The target was an electron transfer flavoprotein subunit alpha/FixB family protein from Bacillota.

Target sequence: MVEAPQTVQRVHVLKQFFLPARPGIADAPVIVSAGRGIASQKNLQLVVELAGLLGGQCGVTRPLVDLGWAESSWQIGQTGQAVAPQLLIACGISGAIQHLAGISGARKIIAINTDPDAPVFSMADYRLVGDCIPILRQLIRFLRQ

Starting binder: REPVTIRADEDGRLPFRELARMLLDVFADPGVSTARLRRYVEFLESIPDDDDELADRIWEAAQ

The two are predicted to dock like this:
């Protein structure tokens, strides 16, 4: 059995950033990602909690980093961490998610957005049309049972 | 294959049956973590399609 070159991955992360990268996000089987539709920094807690319940990792889009809601190490997409999870849940991301070059490799995409015409839905296997906050709470409560 | 659309109701909640169907499909993927998710999948598999009392409890807990 030949292991993947872990040293190469660690070198790329350390070489690219002086700050610690979030370990395991590139290999995470589930990613729950937050965009502006999450409405507040406080609501990011719901995304983090859902990711934890699914055994995955939380990511954010660039606008949330620019707002100061999350650190840049949480950013996924073209200028952040590239990812290819088995499942991606895109919460409140209203822009075209394919601009986040690192997530087009997800095997299954759930998108949650109030706008039924949101560009992110063009990539989604499941289109959840509604406010992402009550839907996130519904998912969390269901999974805690 | 065509995407599945699920619309939230007036209270902002997804209908239980559509939510459960989605989750069963998503969690069938062998690459998803199994520790907590296996218990969840086993729980979903134990819900009869016609058990309204249990469905109501799940619905209430998800709110």

Every structure described here, and every gain, loss or lack of change in binding, was computed rather than measured.

Relative to the starting design, the first parent, Y40L was predicted to bind about the same. In the binder's second helix, Tyr40 had rested against target Phe142 and Leu143, whereas the smaller leucine reached only Phe142. Binder Phe27 traded target Leu143 for Leu87, and binder Val26 picked up target Ile110, so the gains and losses in packing may have cancelled. The swap was not kept.

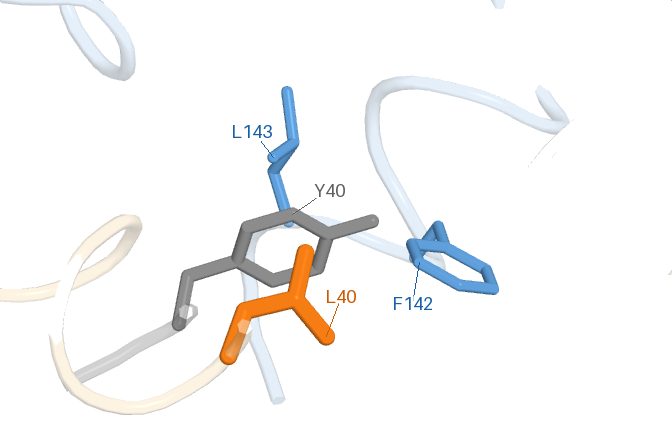
Y40L beside target Phe142 and Leu143, with the old side chain in gray, the new one in orange and target residues in blue. In every panel, a dashed line is a polar contact in that particular model; the text follows the consensus of the predictions, so the two can differ.

Introducing L14K, F27Y and D29R into the binder sharply lowered its predicted affinity. The variant could not be placed reliably on the target, so only the old contacts offered clues. Binder Leu14 had lain against target Leu128 and Ile135, binder Phe27 had covered target Leu54 and Leu143, and binder Asp29 had formed a salt bridge with target Arg107. Adding polarity at hydrophobic sites and reversing a paired charge could each have done harm. The parent stayed.

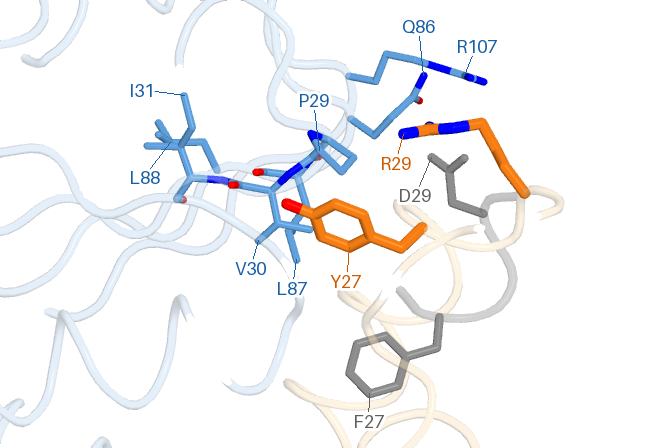
F27Y and D29R laid onto the parent's pose, near target Val30, Gln86, Leu87 and Arg107.

In the A8V, L14Q and D29E variant, predicted recognition of the target was much poorer. All three swaps lay in binder loops. Val8 kept the backbone hydrogen bond to target Val129 and added packing against Ile135. Gln14, however, only grazed target Ile135 and gave up leucine's contacts with Leu128 and Gln138, while Glu29 lost the salt bridge to target Arg107 despite retaining the charge. Hydrophobic character at 14 and side-chain length at 29 may both have mattered, though neither was isolated. The variant was dropped.

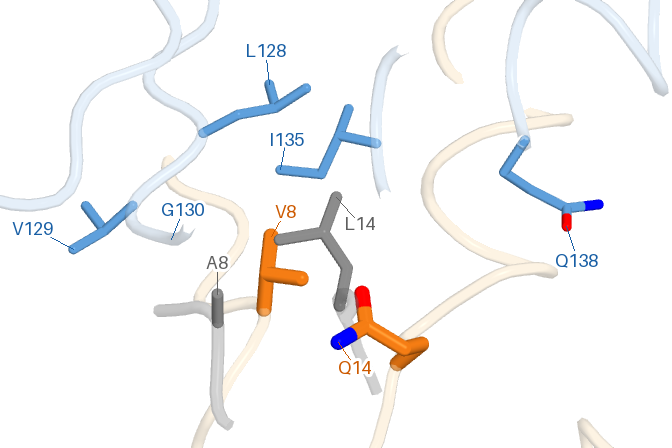
A8V and L14Q with target Leu128, Val129, Ile135 and Gln138.

Relative to the parent, S33N made the modelled interaction stronger. Neither serine nor asparagine at this loop position touched the target consistently, so direct contact did not explain the gain. Elsewhere, binder Arg13 met target Gln138, binder Phe43 met target Phe142, and binder Arg39 hydrogen-bonded to the backbone of target Gln145, suggesting an indirect effect on how the binder sat. This variant became the parent.

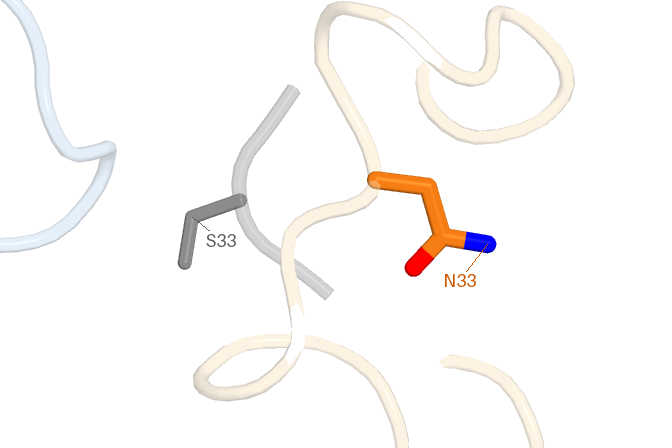
S33N with the earlier binder laid onto the new pose and no target residue close enough to draw.

Compared with this parent, D11V was predicted to bind worse. Both aspartate and valine in this binder loop merely brushed target Pro134, but the recently gained contacts of binder Arg13 and Arg39 disappeared. A branched, hydrophobic residue may have suited the loop's shape or its exposure to water poorly. The swap was set aside.

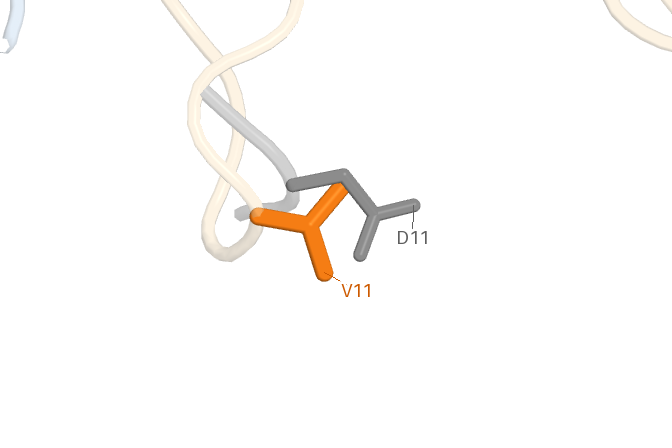
D11V, with no target residue near enough to be shown.

Introducing D11S left the binder's predicted affinity about where it was. Serine also just skimmed target Pro134, and no other contacts changed. Together with the valine result, this suggested that position 11 needed no negative charge but preferred a small polar residue. The parent retained Asp11.

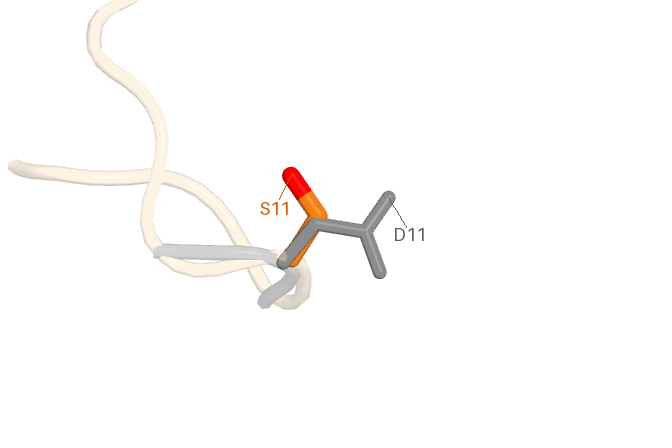
D11S, with no target residue within drawing range.

In the R13E, M22W and L37P variant, computed recognition was far poorer. Glu13 still lay against target Gln138. In the first helix, Trp22 kept methionine's contacts with target Ile110, Tyr126 and Leu128 and also reached Leu139. In the second, Pro37 lost leucine's packing on target Leu54 and only lightly touched Leu143. Proline lacks the backbone hydrogen that a helix uses for bonding, making it a plausible culprit, but the bulk at 22 or the charge reversal at 13 could also have contributed. None was kept.

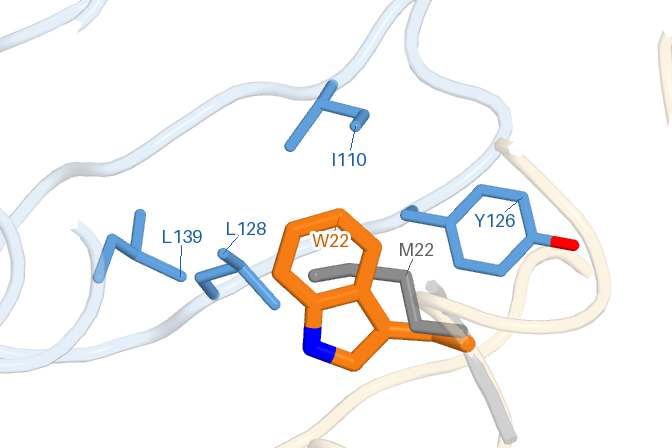
M22W among target Ile110, Tyr126, Leu128 and Leu139.

Relative to the parent, M22Q strengthened the predicted interaction. Methionine had spanned target Ile110, Tyr126 and Leu128, while the more polar glutamine touched only Tyr126. The binder shifted, with its Gly12 backbone hydrogen-bonding to target Gln138 and its Leu14 moving from target Leu128 to Gln138. Since position 22 itself lost hydrophobic contact, the benefit probably came from the new seating. M22Q joined S33N in the parent.

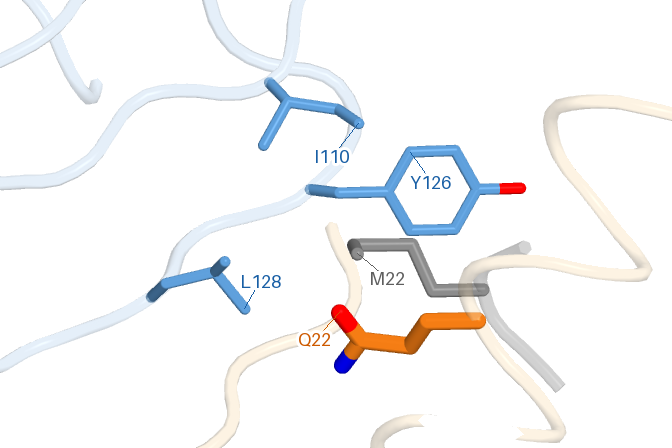
M22Q next to target Ile110, Tyr126 and Leu128.

Against the new parent, Y40L was predicted to bind far worse. In this pose, binder Tyr40 had hydrogen-bonded to the backbone of target Leu53 and nestled among Leu53, Leu54 and Leu143. Leucine, shorter and without a hydroxyl, held only Leu143. The same swap had been neutral in the starting design, probably because tyrosine had less to do there. Tyr40 stayed.

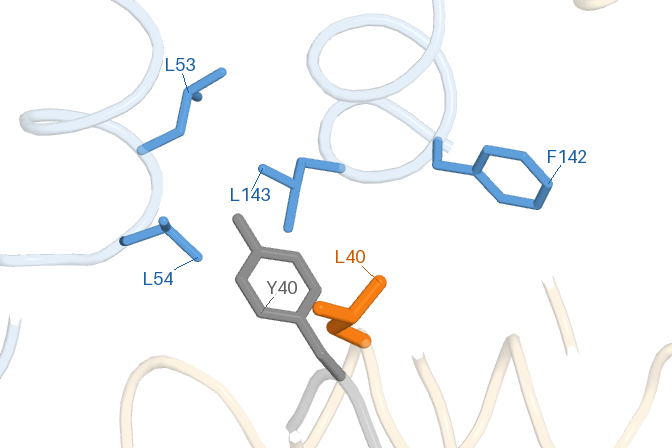
Y40L with target Leu53, Leu54, Phe142 and Leu143.

Introducing L19M, Y40L and F43Y greatly reduced the expected affinity. The pose moved, and position 19 in the first helix exchanged target Leu139 and Phe142 for Gln138. Leu40 lost tyrosine's hydrogen bond and leucine neighbours, touching target Phe142 instead. Tyr43, also in the second helix, made no lasting contact where phenylalanine had covered target Phe142 and Gln145. Several hydrophobic contacts thus failed together, with no single swap clearly responsible, and the parent stood.

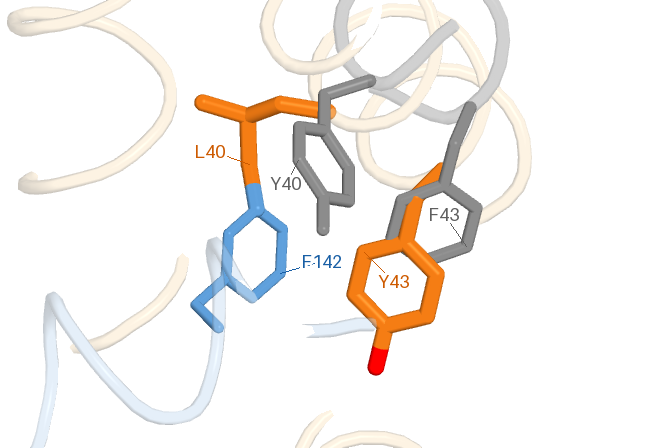
Y40L and F43Y near target Phe142, with the earlier binder laid onto the new pose.

In the L19M, Q22M and F43Y variant, modelled recognition was much poorer. Met19 kept target Leu139 and Phe142 and added Gln138, while Met22 regained target Ile110 and Leu128. Tyr43 again came away from target Phe142 and Gln145. Because both methionines gained contacts, position 43 looked the likeliest source of the loss, although this combination could not prove it. The swaps were discarded.

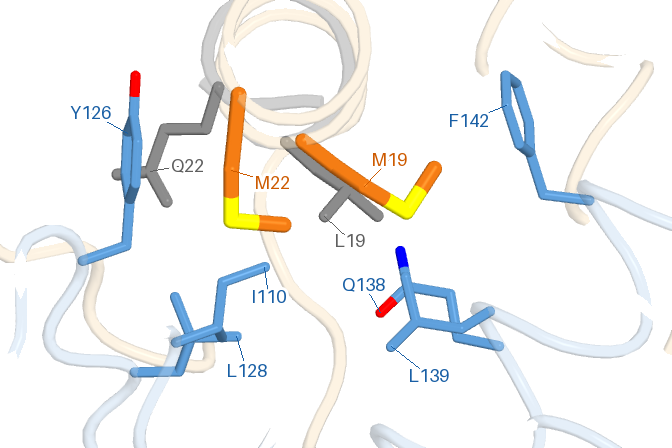
L19M and Q22M facing target Ile110, Tyr126, Leu128, Gln138, Leu139 and Phe142.

Relative to the parent, V26I made the computed interaction far weaker. Val26, in the binder's first helix, had fitted against target Leu87, Ile110 and Tyr126. Isoleucine kept these and reached target Lys108, but the pose changed, and binder Gly12 and Leu14 lost a hydrogen bond and packing, respectively, with target Gln138. The site may already have been full, so that even one extra carbon displaced the binder. Val26 was retained.

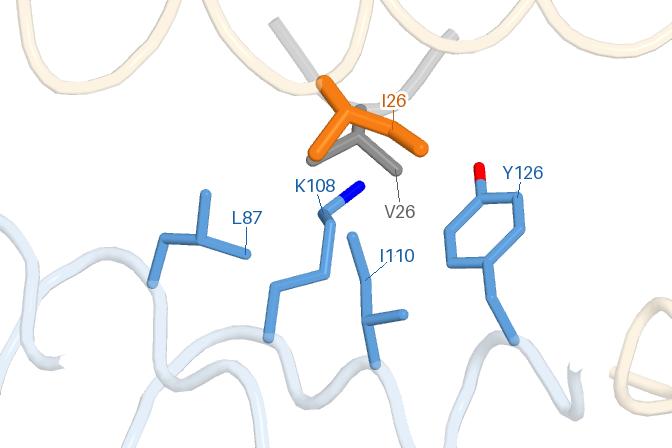
V26I against target Leu87, Lys108, Ile110 and Tyr126.

Compared with the parent, the T34Q, R36F and I58W variant was expected to bind far worse. Arg36 in the second helix had hydrogen-bonded to the backbone of target Gly52 and Leu53, which a phenylalanine side chain cannot do. In a shifted pose, Phe36 lay instead on target Phe142 and Gln145. Loop residue 34 lost target Pro29, and Trp58 in the third helix lost isoleucine's hold on target Phe142 and Gln145. Any of these losses could have contributed, and the parent remained.

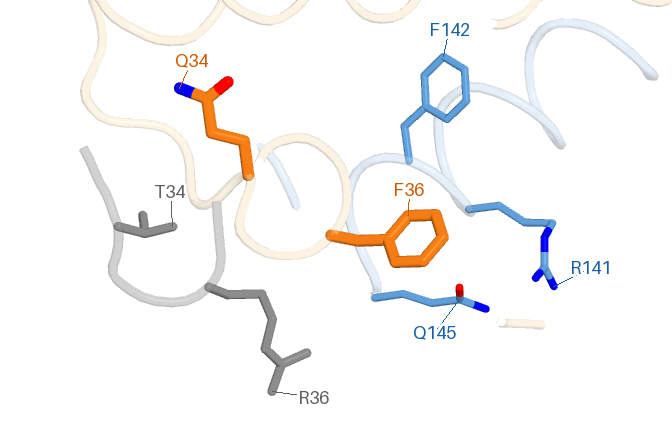
R36F and T34Q with target Arg141, Phe142 and Gln145, the earlier binder laid onto the new pose.

Introducing F43Y alone lowered the predicted affinity steeply. Position 43 once more left target Phe142 and Gln145, and the binder moved. Tyrosine adds only a hydroxyl, which may have found neither room nor a hydrogen-bonding partner where phenylalanine sat. This swap was therefore enough for a large loss, and it could have accounted for both earlier combinations containing it. Phe43 stayed.

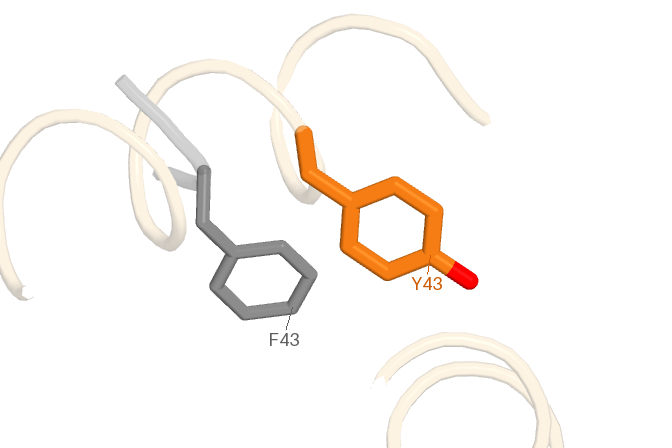
F43Y with the earlier binder laid onto the new pose and no target residue close enough to show.

In the R7F, F43W and I58L variant, predicted recognition was poorer. Phe7 on the binder's strand still touched target Val129, and Trp43 and Leu58 both retained target Phe142 and Gln145. The losses lay nearby, where binder Ile47 left target Phe142 and binder Leu54 left target Gln145. Reshaping this hydrophobic cluster may have pushed its neighbours aside, though the swaps were not separated. None was carried forward.

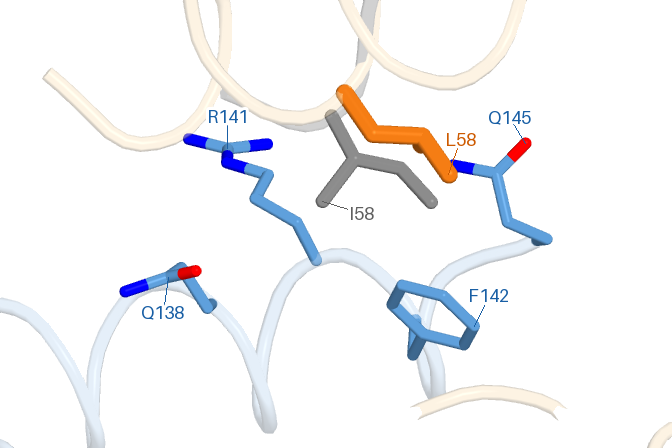
I58L beside target Gln138, Arg141, Phe142 and Gln145.

Relative to the parent, A20K, Q22M and N33A together made the predicted interaction stronger. Lys20 in the first helix lay against target Phe142, as alanine had. Met22 recovered target Ile110 and Leu128, and binder Asp25 regained its salt bridge with target Lys108. Ala33 lost a backbone hydrogen bond to target Gln86, but binder Val32 supplied one. The Gly12 hydrogen bond and Leu14 packing from the binder to target Gln138 vanished, as in several weaker variants, so they were apparently dispensable. Restored packing and charge pairing may have helped, but both had also appeared in a much poorer variant, and no single swap could take the credit. All three were kept.

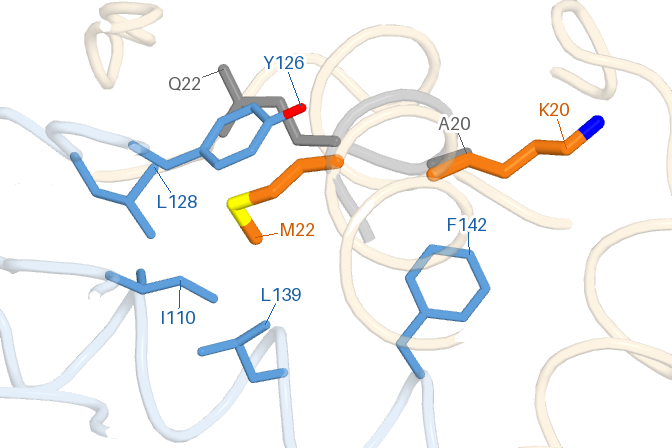
Q22M and A20K with target Ile110, Tyr126, Leu128, Leu139 and Phe142.

This variant was the best design overall and was predicted to bind far better than the start. With methionine restored at 22, its only net changes were A20K and S33A.

Final binder: REPVTIRADEDGRLPFRELKRMLLDVFADPGVATARLRRYVEFLESIPDDDDELADRIWEAAQ

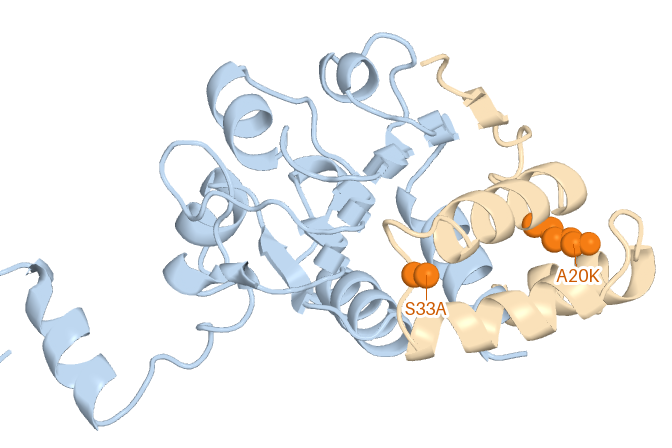
The whole final complex, with the target in pale blue, the binder in pale orange and the side chains changed by A20K and S33A as orange spheres.

The predictions favored a binder whose residues 4, 6 and 8 paired through their backbones with target Asp125, Arg127 and Val129, with hydrophobic side chains covering the surface alongside. Binder Leu14 met target Ile135, binder Val26 fitted target Leu87, Ile110 and Tyr126, and binder Phe27 lay on target Leu54 and Leu143. Target Phe142 was surrounded by a binder cluster including Phe16, Leu19, Leu23, Phe43, Leu44, Ile47 and Ile58. At the edges, the favored design had the hydrogen-bond donors Arg36 and Tyr40 facing the target backbone around Gly52 and Leu53, and the acidic Asp25 and Asp29 facing target Lys108 and Arg107. Binder position 22 accepted methionine or glutamine, and position 11 aspartate or serine.

The clearest swaps to avoid, by these predictions, were tyrosine at 43, isoleucine at 26, valine at 11, and leucine at 40 once Tyr40 had engaged the target backbone. Polar residues at 14, replacements for Asp29 or Arg36, and proline in the second helix were disfavored only in combinations, so their individual costs remained uncertain.